An isoleucine on a helix of the target, an FCP1 homology domain-containing protein from a Bacillota bacterium, sat in the middle of the site, with the nanobody's CDR1 and CDR2 gathered around it. All the structures and binding outcomes here come from computation, and none was measured.

Target sequence: MPDKEKVLFIDIDGVLFGEYDGYYQLRPGVSSFFKWASRHFRTEFLTCWSWPRVQIFLESLYIDRRSLRLGYREWRNLKTDGINPESDDFYIVDDNLLVEEINQLKAWGMENRYLKVDKEGRDQLEHVKERIIRMEGIC

Starting nanobody: QVQLQESGGGLVQPGGSLRLSCAASGSVSGIDFEGWYRQPPGKQREWVATISKLGYTDYADSVKGRFAISRDNAKNTVYLQMNDLKPEDTAVYYCNAFVGRRMSWGQGTQVTVSS

Here is the predicted structure of the unmutated complex.
């Protein structure tokens, strides 16, 4: 039987952008984070941003989405509606999941797959990377 | 280092049209993309439209087919053509630009759609 796909679900607002040092701005290390993640995961945006808007953003950063395995996950009412725990071996990186989304993760026994970031923190992408390294036993 | 100034807001009847303008000054060559947001009374600011440096556009579902974003590079000005306006479009409209890793905002212009 095929193994589950390793997927890193990631939001943009509050995750790649943060409110720190008096500005709403990109966190340090966005490009290096995607490069690191591409070695271990298919990264899929799970966000209120539309896919064309995400592509505009990635192009503004000179990010080649194909070489970094960056994709997009569609969802309906809840972000968890876009996740299939039978086929996705995932983490979800978000600054503020809805209570209903957290409850769905609990119902799957997967609350520990939610990597919450502090929208006001500066080095949150490095913290996410460290948490994944610890949980997965990877470099 | 980018200053953004909106204009063109006002009072309009339902079904009417308005064209908002956003003039950019300062370090305008560093702008990566621009867009429009709006803040309805008592609600959070919400995204309306985005235009890339290369001219690609995208819209919130609530305005698709009614609003059009465009840019005049010679004037460093972004426009939002708003057609078939509805009372729910009443809001303060803000333009923004992504420049130097930051989102920069204008001061906003009021649009009121009232019968």
């Amino acid at each position: 039987m095929p193994d589950k796909e390793k997927v890193l679900f990631i939001d943009i607002d509050g995750v790649l952008f943060g409110e720190y040092d008096g500005y709403y701005q990109l966190r340090p290390g966005v490009s290096s984070f995607f490069k690191w993640a591409s070695r271990h995961f298919r990264t899929e945006f799970l966000t209120c941003w539309s896919w064309p808007r995400v592509q505009i953003f990635l192009e503004s950063l000179y990010i080649d989405r194909r070489s970094l395995r960056l994709g997009y996950r569609e969802w309906r009412n809840l972000k968890t509606d876009g996740i299939n725990p039978e086929s996705d071996d995932f983490y979800i990186v978000d600054d503020n999941l809805l209570v209903e989304e957290i409850n769905q993760l609990k119902a799957w026994g997967m609350e520990n797959r939610y990597l919450k970031v502090d929208k006001e923190g500066r080095d949150q992408l490095e913290h996410v990377k460290e948490r994944i390294i610890r949980m997965e036993g990877i470099c | 280092q980018v200053q953004l100034q909106e204009s063109g807001g006002g009072l309009v009847q339902p079904g009417g049209s308005l064209r908002l303008s956003c003039a950019a000054s300062g370090s305008v060559s560093g702008i990566d993309f621009e867009g429009w947001y709006r803040q309805p009374p008592g609600k959070q600011r919400e995204w309306v439209a985005t235009i890339s440096k290369l001219g690609y556009t995208d819209y919130a579902d609530s305005v698709k087919g009614r609003f059009a974003i465009s840019r005049d590079n010679a004037k460093n000005t972004v426009y939002l053509q708003m057609n078939d306006l509805k009372p729910e479009d009443t809001a303060v409209y803000y333009c923004n630009a992504f420049v130097g890793r930051r989102m920069s905002w204008g001061q906003g212009t009021q649009v009121t759609v009232s019968s």

Residues are numbered sequentially along each chain, not by an antibody convention. That isoleucine was I56, and the target's helical face also offered P52, R53, F57, E59, S60 and L61. Beside it lay the target's strand residues F17 and Y23 to L26, where the nanobody's CDR3 ran alongside and made backbone hydrogen bonds. Every edit was made to the binder, always on the current lead.

## Round 1: Y56N

Binder Y56, in CDR2, only grazed target I56 and E59. What Y56N produced was tighter predicted binding, and this design became the current lead. The asparagine brushed the same residues just as lightly, so the contacts did not explain the gain.

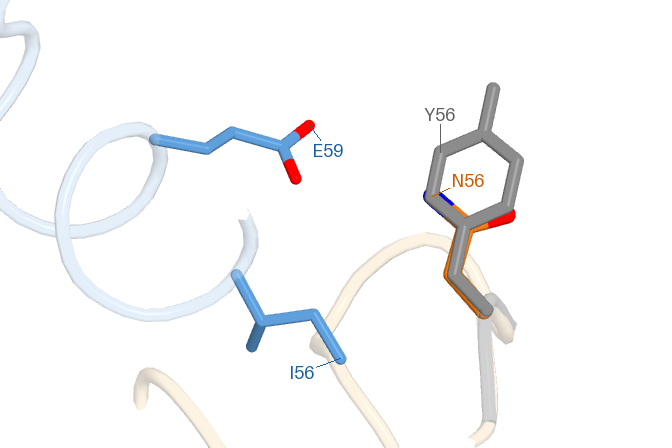
Y56N beside target I56 and E59, with the old side chain in gray, the new one in orange and the target's residues in blue. These views use one predicted model apiece and draw its polar contacts as dashes; the description keeps to bonds found in a majority of the models.

## Round 2: F98L and R102Y

In CDR3, F98 rested on target F17, S60 and L61, while R102 lay against target Y23 and Q25 and hydrogen-bonded to Q25. With F98L and R102Y in place, the target was predicted to be engaged far worse than by the current lead. No reliable pose emerged. A smaller hydrophobic group at 98, the loss of the guanidinium at 102, or both could have been responsible.

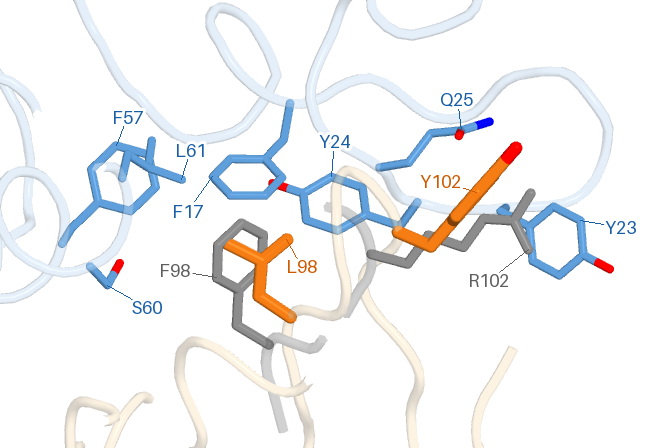
F98L and R102Y with target F17, Y23, Y24, Q25, F57, S60 and L61.

## Round 3: R101Y

R101, in CDR3, paired its backbone with that of target L26, leaned on that residue, and hydrogen-bonded to the backbone of target R27. With R101Y, the modelled association seemed to deteriorate sharply. The binder could not be placed with confidence, so I could only suspect that a large, rigid phenol fitted poorly beside the strand.

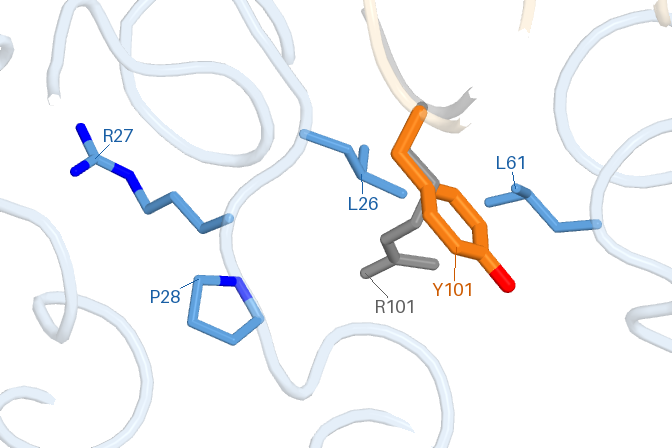
R101Y with target L26, R27, P28 and L61.

## Round 4: F33L and R102N

F33, in CDR1, covered target I56, F57 and S60, and binder R102 met target Y23 and Q25. F33L and R102N together produced much weaker predicted binding. The pose was too uncertain to read. Both side chains became smaller and may have fallen short of their partners, though neither edit was tested alone.

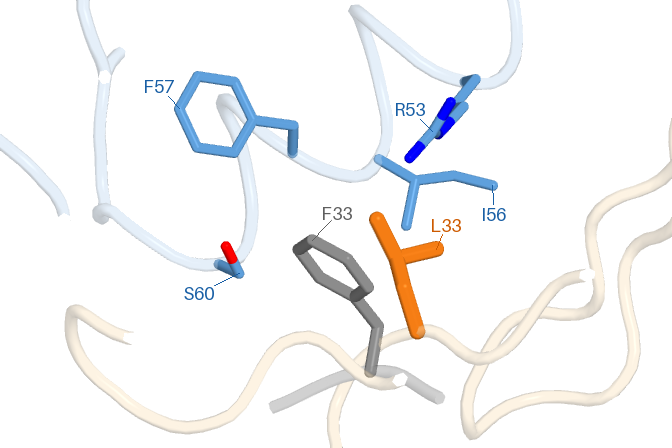
F33L with target R53, I56, F57 and S60.

## Round 5: T50E and R101K

Binder T50, in CDR2, sat against target I56, while binder R101 held target L26 and the R27 backbone. With T50E and R101K in place, computed engagement fell far below that of the current lead. There was no dependable complex to inspect. A carboxylate pressed against isoleucine would plausibly be costly, but the lysine may also have contributed.

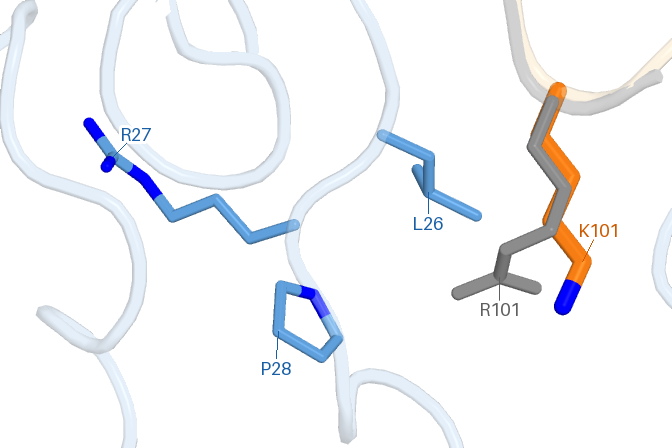
R101K with target L26, R27 and P28.

## Round 6: L54I and F98T

L54, in CDR2, touched target E59, and binder F98 lay across target F17, S60 and L61. With L54I and F98T, the predicted association seemed to worsen greatly. No convincing pose was found. A small, polar threonine looked a poor substitute for a ring on this largely hydrophobic patch, although its effect could not be separated from that of L54I.

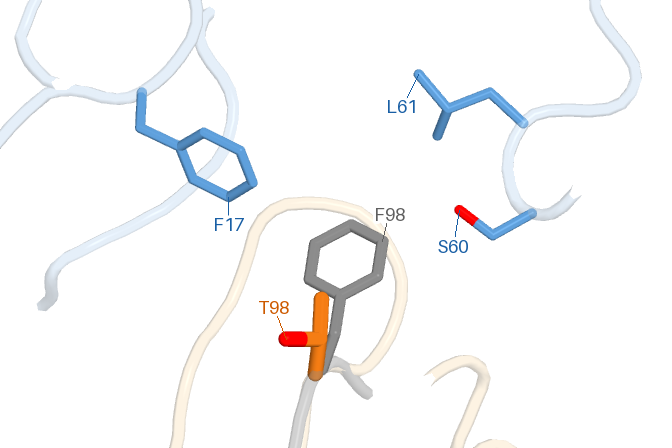
F98T, laid onto the earlier design's pose, with target F17, S60 and L61.

## Round 7: N56R and R101H

Binder N56 scarcely reached target I56 and E59, and binder R101 still bonded to the backbones of target L26 and R27. What N56R and R101H produced was tighter predicted binding, and both were carried forward in the new current lead.

R56 now lay against target I56 and E59 and formed a salt bridge with E59. H101 kept the backbone pairing and packing with target L26 but gave up the bond to R27. The arginine was the likelier source of the gain, since its aliphatic stem can cover a hydrophobic residue while its tip meets a carboxylate, but no variant isolated it.

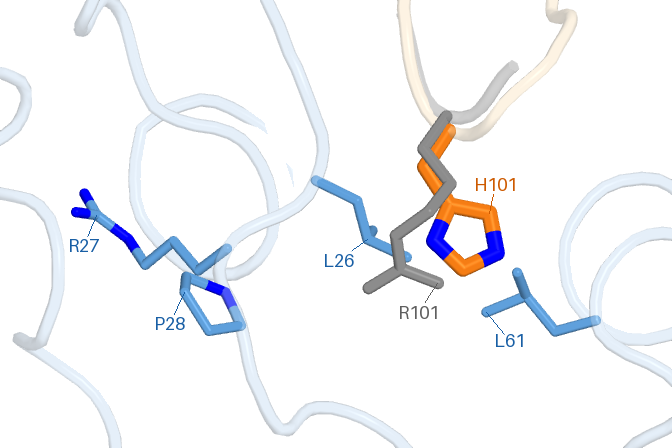
R101H with target L26, R27, P28 and L61.

## Round 8: S52R

Binder S52, in CDR2, was tucked against target I56. With S52R in place, the target was expected to be engaged far worse than by the current lead. The binder's position became uncertain. Although target E59 offered a negative charge nearby, there was probably too little room for so long a side chain.

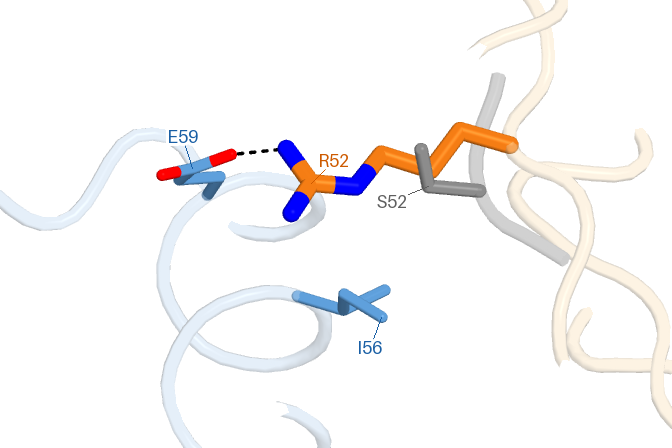
S52R with target I56 and E59.

## Round 9: H101F

Binder H101 rested on target L26 and paired with its backbone. With H101F, the modelled association seemed to deteriorate. The phenylalanine kept both interactions and also reached target L61, so the contacts did not account for the loss. Taken with the earlier tyrosine, this suggested that a six-membered aromatic ring was a poor fit here, even when it touched more of the target.

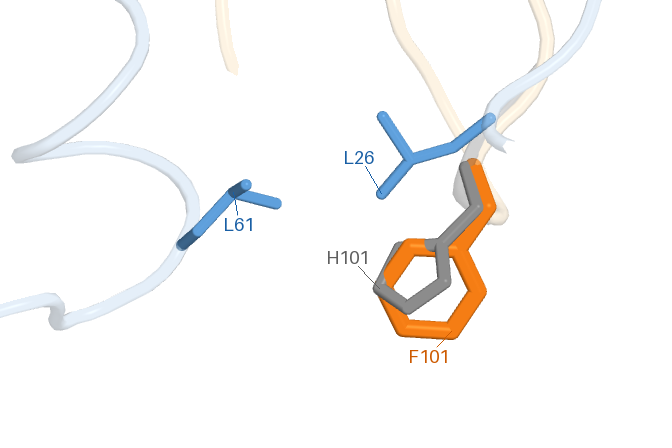
H101F with target L26 and L61.

## Round 10: F98L

F98L now came alone, removing the binder ring that spanned target F17, S60 and L61. It produced much weaker predicted binding. Of those partners, the leucine kept only F17. Elsewhere, binder D32 lost target S60 and binder F33 lost target I56, while binder R56 picked up target Q55. I inferred that the ring bridged strand and helix and helped seat CDR1, a job for which hydrophobicity alone was not enough.

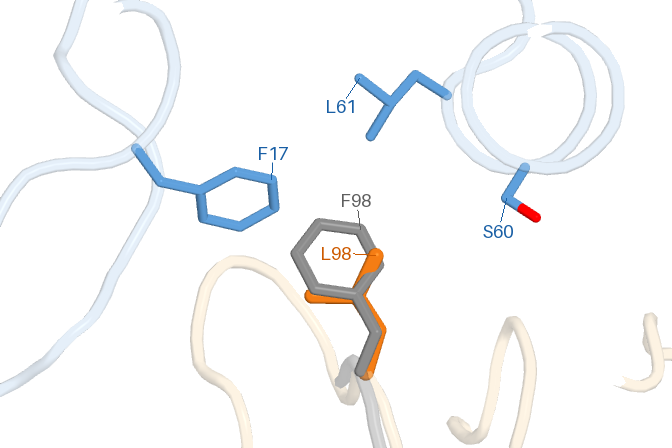
F98L with target F17, S60 and L61.

## Round 11: S52D and M103F

Binder S52 touched target I56, while M103, in CDR3, nestled against target F17 and Y24 and paired with the Y24 backbone. With S52D and M103F in place, predicted engagement was far poorer than for the current lead.

F103 preserved the methionine's contacts. D52 still touched target I56 but brought its negative charge close to target E59, and binder R56 came away from I56. Repulsion between the carboxylates was a reasonable explanation, though the bulkier residue at 103 could have shared the blame.

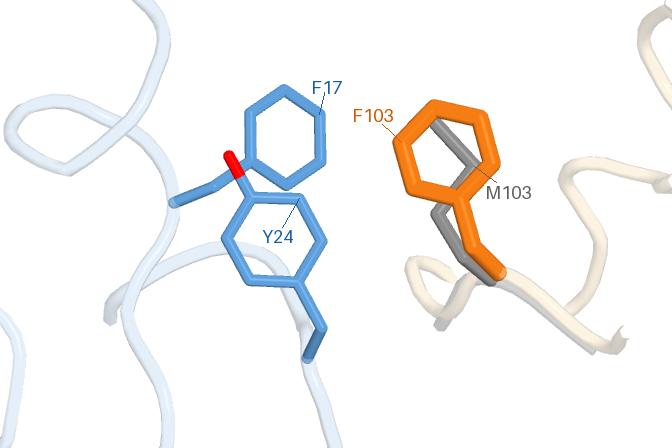
M103F with target F17 and Y24.

## Round 12: F33W and S52E

Binder F33 and S52 both met target I56, with F33 extending over target F57 and S60. With F33W and S52E, the computed association seemed to decline steeply. The complex could not be modelled reliably. Both edits added bulk against the helix, and the glutamate may also have been repelled by target E59.

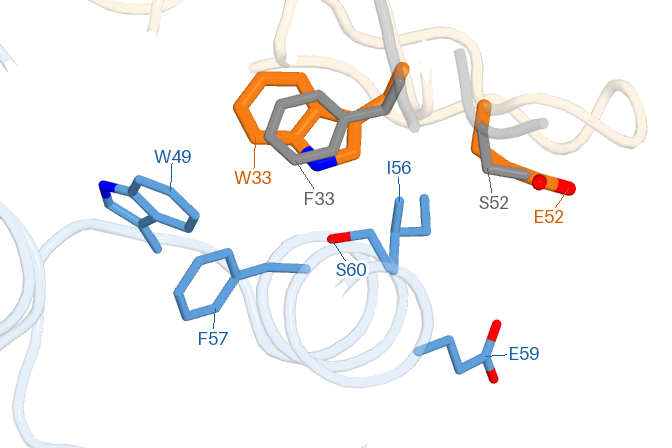
F33W and S52E with target W49, I56, F57, E59 and S60.

## Round 13: M103L

Binder M103 lay on target F17 and Y24, its backbone bonded to Y24. What M103L produced was far weaker predicted binding. No trustworthy pose remained, conservative as the edit looked. Leucine is branched and less flexible, and perhaps could not settle against the two rings as methionine did.

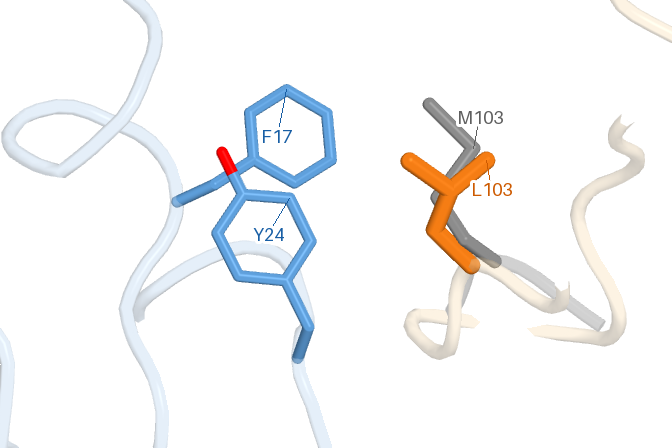
M103L with target F17 and Y24.

## Round 14: H101G and R102K

Binder H101 held target L26, and binder R102 lay along target Y23 and Q25, hydrogen-bonding to the latter. With H101G and R102K in place, the target was predicted to be engaged worse than by the current lead.

Glycine kept the backbone bond to L26 but lost the packing, whereas lysine kept the packing on Y23 and Q25 but lost the hydrogen bond. Either loss might have mattered, which suggested that side chains added something to the backbone pairing along this strand.

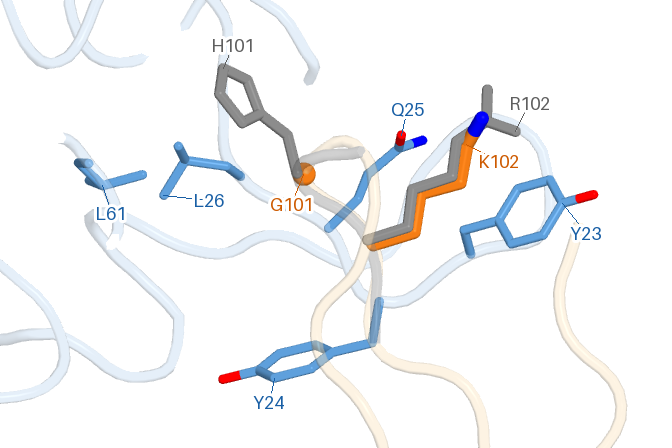
H101G and R102K with target Y23, Y24, Q25, L26 and L61.

## Round 15: R102Q and M103V

Between them, binder R102 and M103 covered target F17 and Y23 to Q25. With R102Q and M103V, the modelled association seemed to weaken drastically. The placement was too doubtful to assign contacts. Both replacements were shorter, so lost reach was a possible cause at either position.

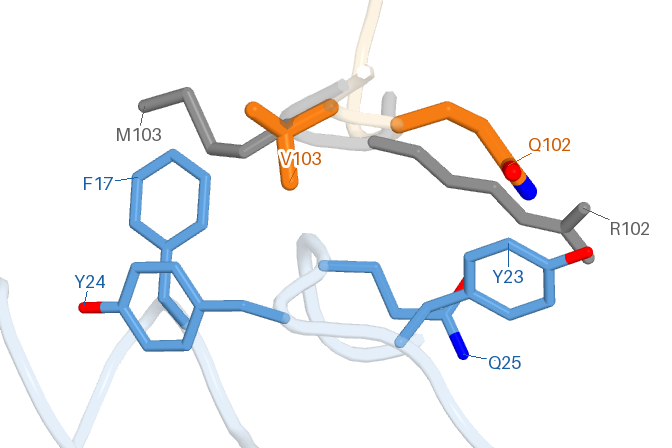
R102Q and M103V, laid onto the earlier design's pose, with target F17, Y23, Y24 and Q25.

## Round 16: R102W

R102W changed only the binder arginine that lay on target Y23 and bonded to Q25. It produced a large drop in predicted binding. The variant found no well-defined pose. An indole offers ample surface, but presumably could not reproduce arginine's pairing of a flexible stem with a distant hydrogen-bond donor.

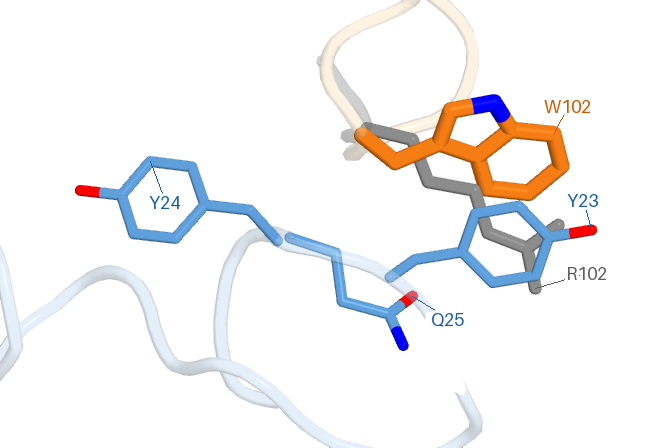
R102W with target Y23, Y24 and Q25.

## Round 17: R56K and D58K

In CDR2, R56 covered target I56 and formed the salt bridge with E59, while D58 hydrogen-bonded to target S50 and touched target P52. With R56K and D58K in place, expected engagement was far worse than for the current lead. No secure pose was obtained. Reversing the charge at 58 may have broken the bond to S50, and lysine at 56 may have served less well than arginine, but the effects could not be told apart.

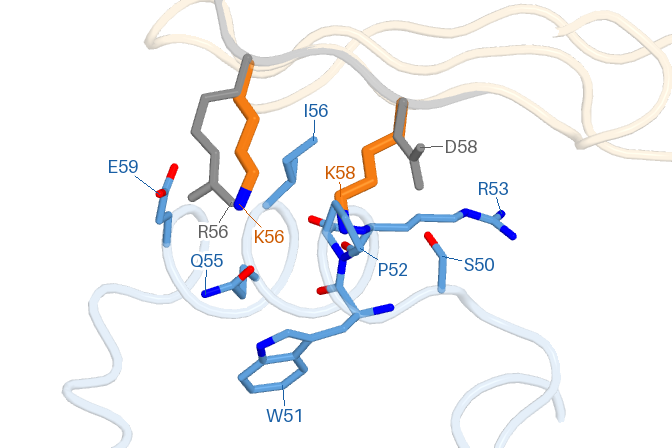
R56K and D58K, laid onto the earlier design's pose, with target S50, W51, P52, R53, Q55, I56 and E59.

## The final design

The best design was the one from round 7, which differed from the start by Y56R, reached through asparagine, and R101H. It was predicted to bind far better than the starting nanobody, and its interface was modelled with confidence.

Final nanobody: QVQLQESGGGLVQPGGSLRLSCAASGSVSGIDFEGWYRQPPGKQREWVATISKLGRTDYADSVKGRFAISRDNAKNTVYLQMNDLKPEDTAVYYCNAFVGHRMSWGQGTQVTVSS

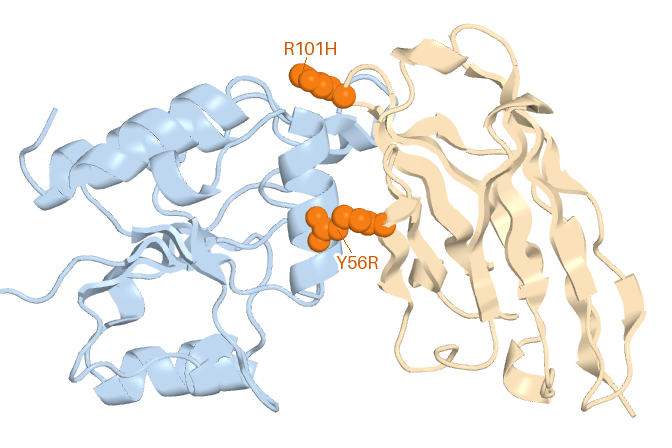
The whole final complex, with the target in pale blue, the binder in pale orange and the side chains that differ from the start as orange spheres.

## What this target wanted

Along the target's helix, the predictions favored a binder with phenylalanine at 33 and small, neutral residues at 50 and 52 around target I56, arginine at 56 reaching target E59, and aspartate at 58 bonding to target S50. Much of that evidence came from paired edits. Binder D32 on target S60, and framework Y37 and W47 on target R53, also belonged to the interface but were never varied.

In CDR3, the predictions favored phenylalanine at 98 spanning target F17 and L61, with the backbones of 101 and 103 paired to target L26 and Y24. Histidine or arginine served at 101, while the long, flexible arginine at 102 and methionine at 103 were never bettered.

The clearest things to avoid, each computed to weaken binding on its own, were leucine at 98 or 103, tyrosine or phenylalanine at 101, tryptophan at 102 and arginine at 52. Less certainly, the predictions also disfavored acidic side chains at binder positions 50 and 52, near target I56 and E59.